Interviewer: How does a binder grip a site that combines the polar backbone of a strand, a greasy helix face and a charged rim?

Designer: That is the problem posed by the putative sugar epimerase YhfK from Bacillaceae, or possibly one domain of it. All outcomes here are predicted from computer models of the two proteins together, and neither they nor the structures are measured.

Interviewer: The target sequence is: MNYTILHPGGLLNEPGTGKIKAADYVVRDTIPREDVAQTAVAALNEEKTYHRAFDLVTGETEIKEALKNI

The starting binder is: MKEKYQIFLIKKNGKTLVSLPLDSKEEAEKLIEEIKKLLEKYKIKAKIYLRYGPNSKDYQVINVYGPDDDEDDEEIELPPFPED

Predicted starting complex, target first:
């Protein structure tokens, strides 16, 4: 069973940027709801996120790339 | 517990689960709508559970969203609350 926990920052009702920061710990910040949804769906197929828990905020890295480098 | 709501996104045929703890029902429901759009866009068969619980002993599943494959109506055991 592959189990991932995403701890998103404060959700914004703004257009998604497609870029995040994902790490075991980030300084408290915000993220558009669309980007969180994209990250959750991407994590379903990204084995680098399996058995991981990490924080998620707006950042400078494309979502799929950020999850591969977690 | 601050995050009394949890979204669980579970692939139908996979053993993959993504959990999203949140502290607002309205925010959780809005996030679920965005996730549903993406599941349809990418043709991913998955179920979404919205769970409410102030602690690990007192919780309930509020809503379930899933594929139209209704052959089995057995409930999926959700994992325990994530460690905070």
């Amino acid at each position: 069973m592959n189990y991932t926990i995403l701890h998103p920052g404060g959700l914004l009702n703004e257009p998604g940027t497609g870029k995040i920061k994902a790490a075991d710990y980030v300084v408290r910040d915000t993220i558009p709801r669309e980007d969180v949804a994209q990250t959750a769906v991407a994590a379903l197929n990204e084995e680098k996120t399996y058995h991981r828990a990490f924080d998620l905020v707006t950042g400078e890295t494309e979502i799929k790339e950020a999850l591969k480098n977690i | 517990m601050k995050e009394k709501y949890q979204i669980f996104l579970i692939k139908k045929n996979g053993k993959t689960l993504v959990s999203l703890p949140l502290d607002s029902k309205e925010e959780a429901e809005k996030l679920i709508e965005e996730i549903k759009k993406l599941l349809e866009k990418y043709k991913i068969k998955a179920k979404i559970y919205l769970r409410y619980g102030p602690n690990s002993k007192d919780y309930q599943v509020i809503n379930v969203y899933g594929p139209d494959d209704d052959e089995d109506d057995e409930e999926i055991e959700l994992p325990p609350f994530p460690e905070d």

How do they meet?

Designer: The binder's second strand pairs with the target strand from Asn2 to Leu6. Its sheet and helix cover the target helix from Arg33 to Asn45.

Interviewer: The first step combines K15R and L17A. What do those residues touch?

Designer: Lys15 pairs its backbone with target Asn2. Leu17 pairs with target Asn2 and Thr4 and rests on Tyr3. The variant ranks about the same, so the start remains the current lead. Ala17 loses Tyr3, but the backbone bonds survive and may matter more.

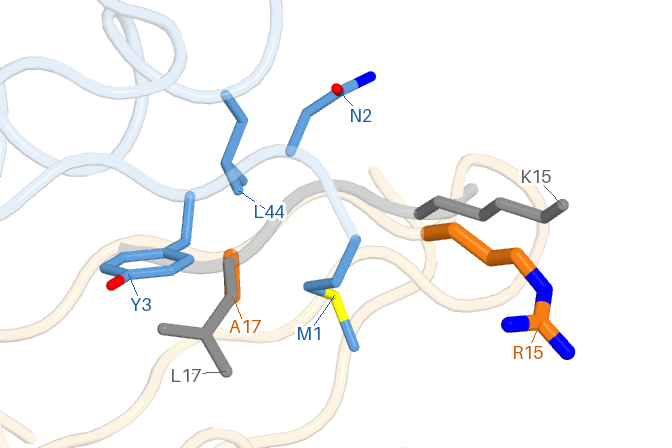
L17A and K15R near target Asn2 and Tyr3, with old side chains gray, new ones orange and target residues blue. Dashes in these pictures mark polar contacts in a single prediction; the discussion ignores those that don't recur across predictions.

Interviewer: What about L20E with L31Y?

Designer: Leu20 touches target Leu6, while Leu31 lies against target Arg33, Val36 and Ala37. The pair ranks worse and is dropped. Glu20 shifts to target Pro8, Tyr31 keeps the same neighbors, and binder Val18 loses target Ala43 and Leu44. Either added charge or added bulk could be unsettling the nonpolar packing.

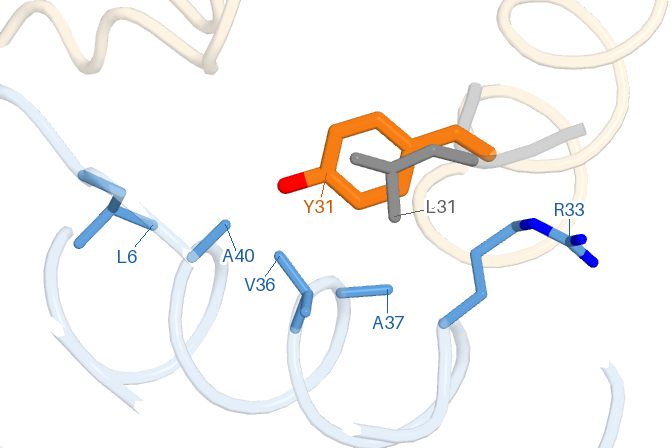
L31Y beside target Arg33, Val36 and Ala37.

Interviewer: And K11R?

Designer: Lys11 leans on target Leu44 and hydrogen-bonds to Asn45. Predicted binding holds steady, and lysine stays. Arginine makes the same contacts, as suits another long side chain with a donor at its tip.

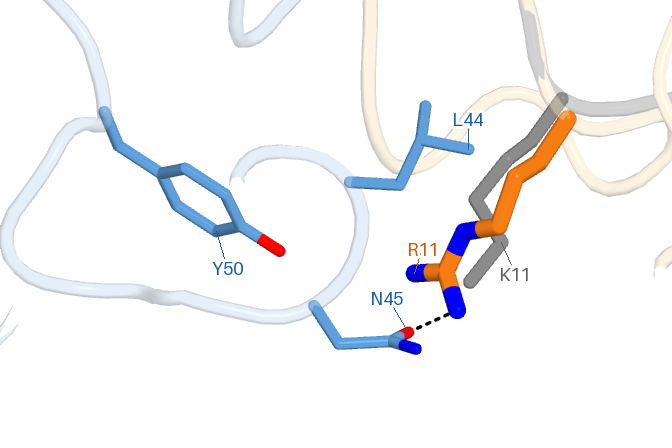
K11R with target Leu44 and Asn45.

Interviewer: What happens with K30D?

Designer: Lys30 sits against target Arg33, positive beside positive. The ranking hardly moves, so the change is not kept. Asp30 forms a salt bridge with Arg33, but water may screen that attraction.

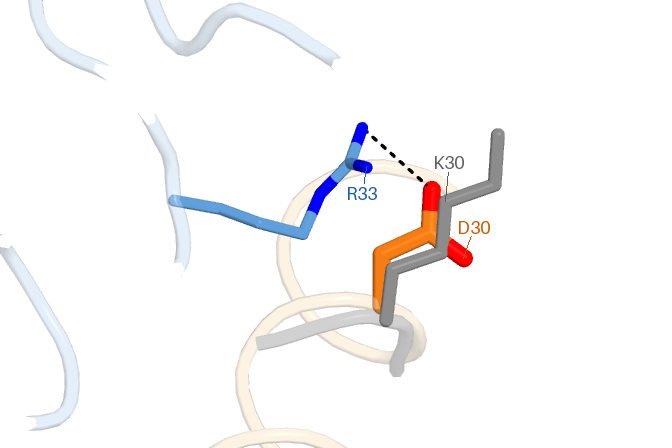
K30D next to target Arg33.

Interviewer: And K30G together with L31I?

Designer: These replace the lysine beside target Arg33 and the leucine on Arg33, Val36 and Ala37. The result is level with the current lead, which stands. Gly30 only grazes Arg33, and Ile31 touches target Leu11 and Val36. A similarly sized aliphatic residue seems acceptable at 31.

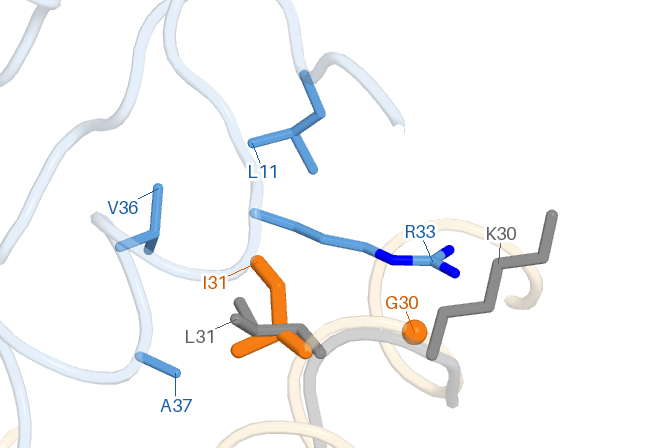
L31I and K30G near target Leu11, Arg33 and Val36.

Interviewer: What does L31Y do alone?

Designer: It replaces that same leucine on target Arg33, Val36 and Ala37, and is predicted to impair binding, so leucine stays. Tyr31 reaches target Leu11 but loses Ala37. The ring probably fits this helix face poorly, and could account for the earlier setback with L20E.

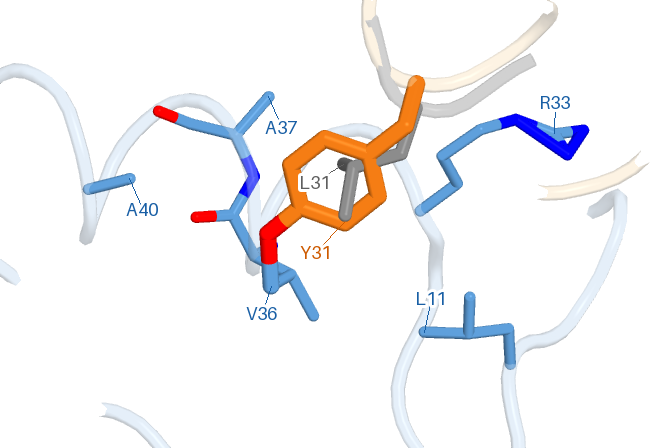
L31Y among target Leu11, Arg33, Val36 and Ala37.

Interviewer: How about K30Q?

Designer: Again the starting point is lysine against target Arg33. The design ranks no differently and is set aside. Gln30 hydrogen-bonds to Arg33, yet positive, negative and neutral residues all fare alike here.

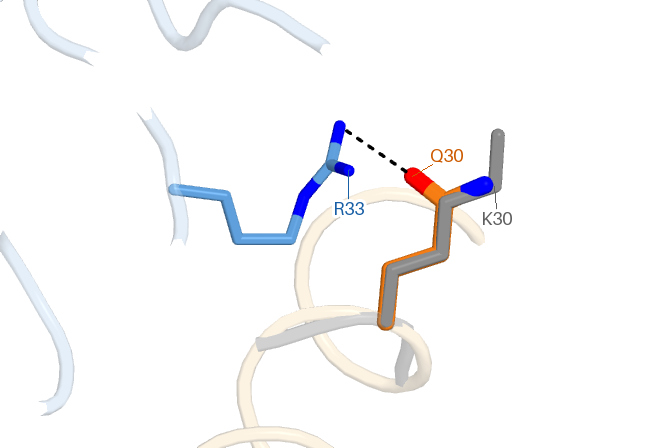
K30Q beside target Arg33.

Interviewer: The next step pairs T16N with D69G.

Designer: Thr16 packs against target Leu44 and Tyr50, while Asp69 lies in a loop without lasting target contact. This ranks better, and both changes enter the current lead. Asn16 touches target Asn2 and Tyr50 and hydrogen-bonds to Thr4 and the backbone of Ala43. Binder Ile10 also picks up target Met1. Gly69 remains out of contact, so an amide linking the target's strand and helix is the likelier cause, though the changes are not separated.

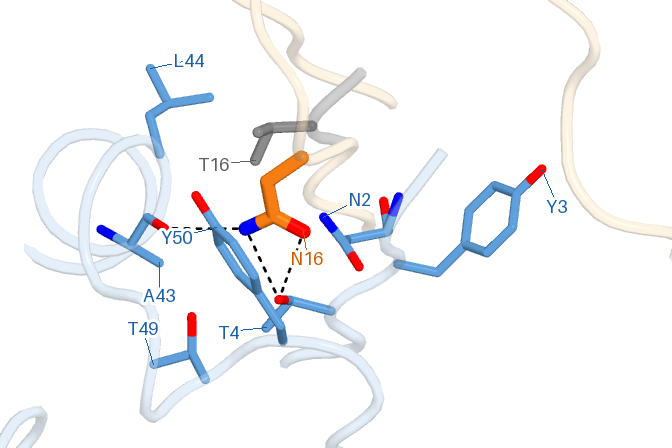
T16N among target Asn2, Thr4, Ala43, Leu44 and Tyr50.

Interviewer: What follows from N16V?

Designer: Asn16 holds those bonds to target Thr4 and Ala43. Valine ranks worse, so asparagine remains. Val16 settles on target Leu44 and Tyr50, much as threonine does, and its side chain cannot hydrogen-bond. That supports a role for the amide.

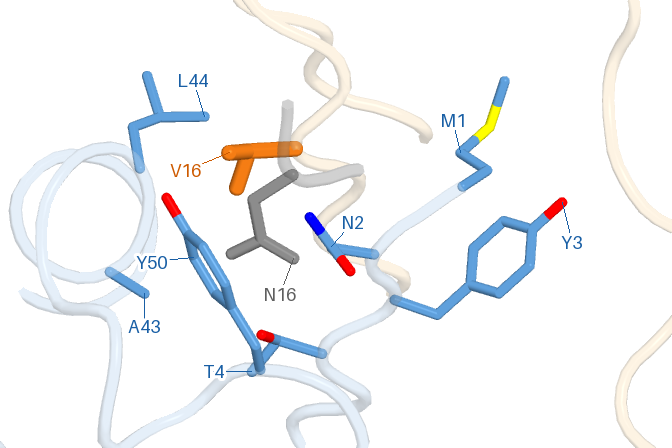
N16V near target Thr4, Ala43, Leu44 and Tyr50.

Interviewer: And S19A?

Designer: Ser19 pairs its backbone with target Thr4 and Leu6, and has a further hydrogen bond to Thr4's backbone. The change is predicted to improve binding and joins the current lead. Ala19 keeps the pairing, gives up the extra bond and packs against target Ile5. A methyl group plausibly suits that greasy neighbor better than a hydroxyl, which is costly to take out of water.

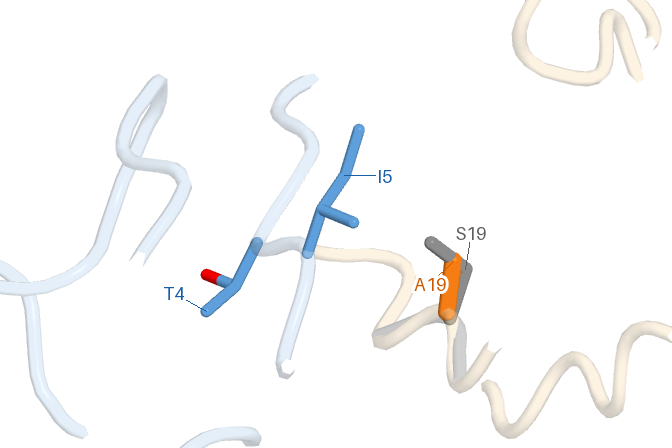
S19A with target Thr4 and Ile5.

Interviewer: What about E34D on the binder?

Designer: Its Glu34 touches target Arg33 and lies near the target's own Glu34, a like charge. The ranking is essentially unchanged, and glutamate stays. Asp34 makes a salt bridge with Arg33, but as at position 30, this brings no evident gain.

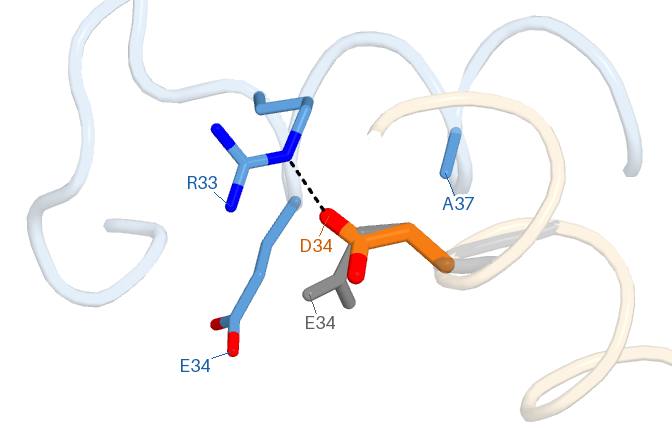
E34D near target Arg33 and Glu34.

Interviewer: And E77K?

Designer: Glu77, in the binder's tail, hydrogen-bonds through its backbone to target Tyr3. Reversing the charge leaves predicted binding where it is, and is not adopted. Lys77 keeps the bond, which needs no particular side chain.

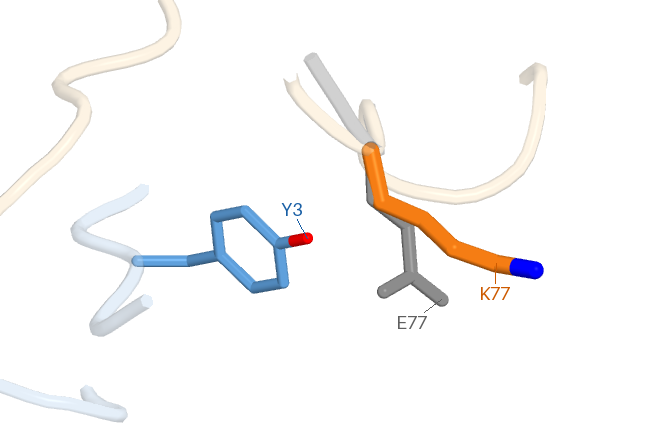
E77K beside target Tyr3.

Interviewer: What comes of K11M with L38W?

Designer: Lys11 contacts target Leu44 and Asn45, and Leu38 covers target Ala37, Gln38 and Val41. Together the changes rank worse and are discarded. Met11 keeps Leu44 but loses the Asn45 bond. Trp38 retains leucine's neighbors and adds packing and a hydrogen bond at target Glu34. The lost bond or the bulky ring could be responsible.

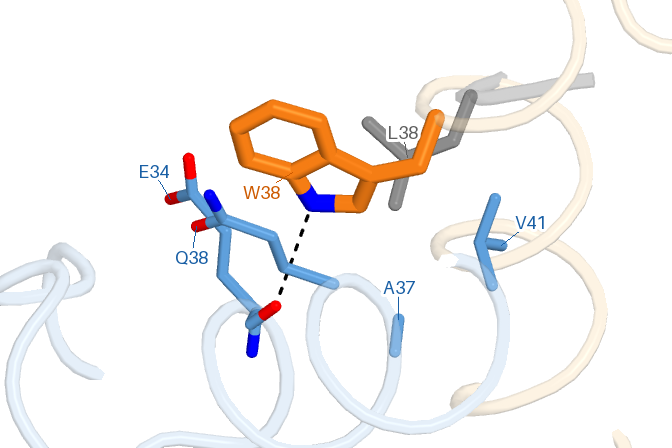
L38W against target Glu34, Ala37, Gln38 and Val41.

Interviewer: And K15E with N16P?

Designer: Lys15 bonds through its backbone to target Asn2, and Asn16 links target Thr4 and Ala43. This variant ranks far worse, leaving the current lead in place. Those bonds vanish: Glu15 just touches target Met1, and Pro16 rests on Asn2, Leu44 and Tyr50. Proline lacks a hydrogen-bond donor and may distort the strand, although glutamate could contribute too.

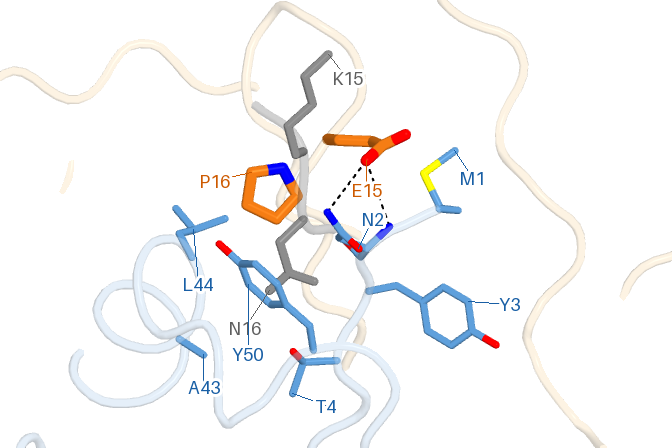
N16P and K15E near target Met1, Asn2, Leu44 and Tyr50.

Interviewer: How does L31E fare?

Designer: Leu31 still sits on target Arg33, Val36 and Ala37. Glutamate is predicted to impair binding and is not retained. It touches Arg33 and Val36 and gains a hydrogen bond to Ala37's backbone, but that probably cannot repay putting a charge on a nonpolar patch.

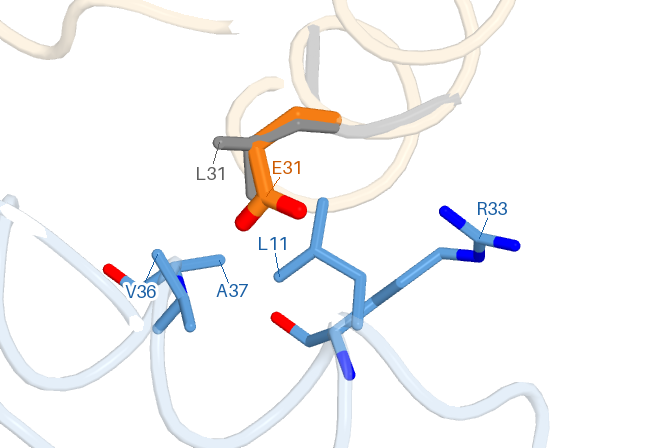
L31E with target Arg33, Val36 and Ala37.

Interviewer: What about E77P?

Designer: Glu77 offers its backbone bond to target Tyr3. Proline ranks about equally, so the current lead is unaltered. Pro77 keeps that bond and adds contact with target Met1, again suggesting a tolerant position.

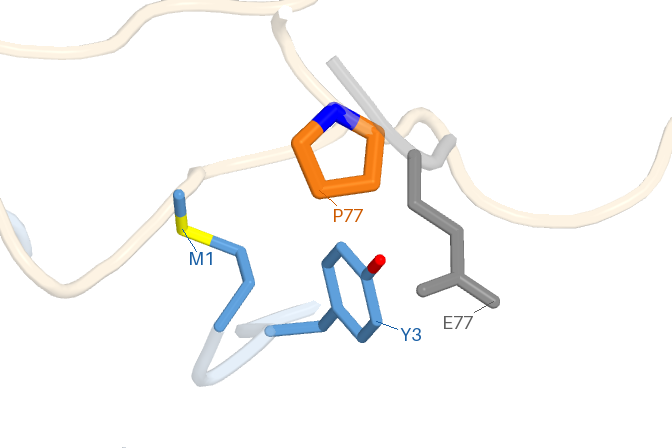
E77P near target Met1 and Tyr3.

Interviewer: And I10A combined with N16V?

Designer: Ile10 packs against target Met1, and Asn16 bonds to target Thr4 and Ala43. The combination ranks far worse and is rejected. Ala10 has no steady contact, while Val16 returns to target Leu44 and Tyr50. The drop exceeds that for N16V alone, hinting that Ile10 matters, though that comparison uses an earlier lead.

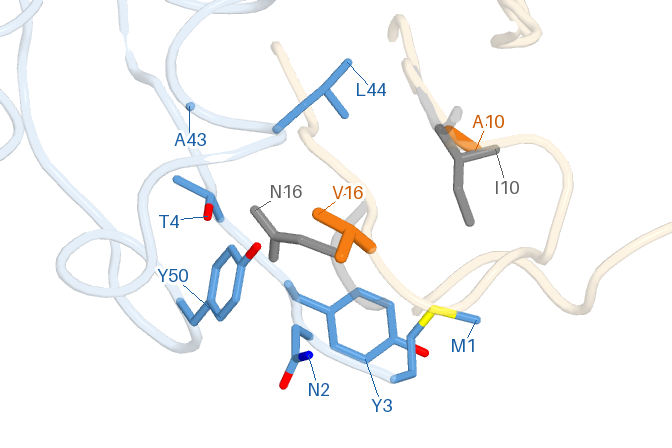
N16V and I10A near target Met1, Thr4, Leu44 and Tyr50.

Interviewer: What does N16Q do?

Designer: Asn16 touches target Asn2 and Tyr50 and bonds to Thr4 and Ala43. Lengthening it is predicted to impair binding severely, so asparagine stays. Gln16 keeps all those contacts and adds a bond to target Thr49, so its contacts do not explain the loss. Perhaps the extra methylene strains the fit.

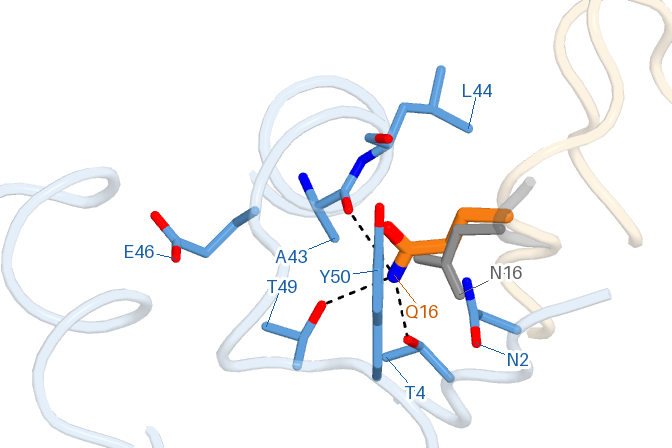
N16Q among target Asn2, Thr4, Ala43, Thr49 and Tyr50.

Interviewer: Which design is best overall?

Designer: The one carrying T16N, S19A and D69G. It ranks far better than the start, and its interface is predicted with confidence.

Its sequence is: MKEKYQIFLIKKNGKNLVALPLDSKEEAEKLIEEIKKLLEKYKIKAKIYLRYGPNSKDYQVINVYGPDGDEDDEEIELPPFPED

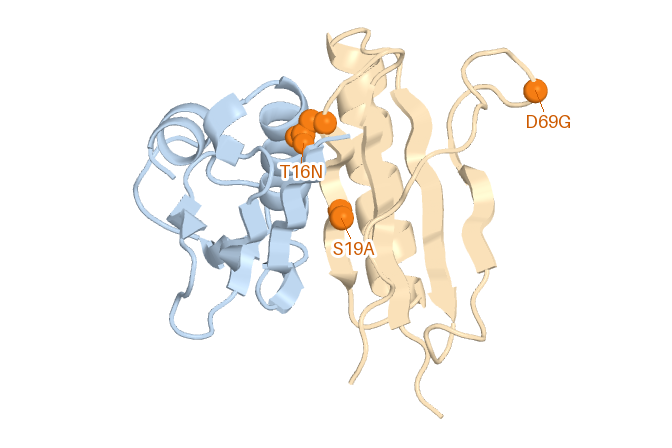
The final complex, with the target pale blue, the binder pale orange and side chains differing from the start as orange spheres.

Interviewer: So what does this target want from a binder?

Designer: The predictions favor backbone pairing from binder positions 15, 17 and 19 to target Asn2, Thr4 and Leu6. They favor asparagine specifically at 16, reaching target Thr4 and Ala43, and alanine over serine at 19, against target Ile5. Position 31 suits a medium aliphatic side chain. Binder Leu9, Val18, Ile35 and Leu38 also cover the target helix, though none is varied alone, and lysine or arginine at 11 reaches target Asn45.

Avoid valine, glutamine and probably proline at 16, and tyrosine or glutamate at 31. Binder positions 30, 34 and 77 tolerate the changes tried, and salt bridges to target Arg33 bring no predicted benefit.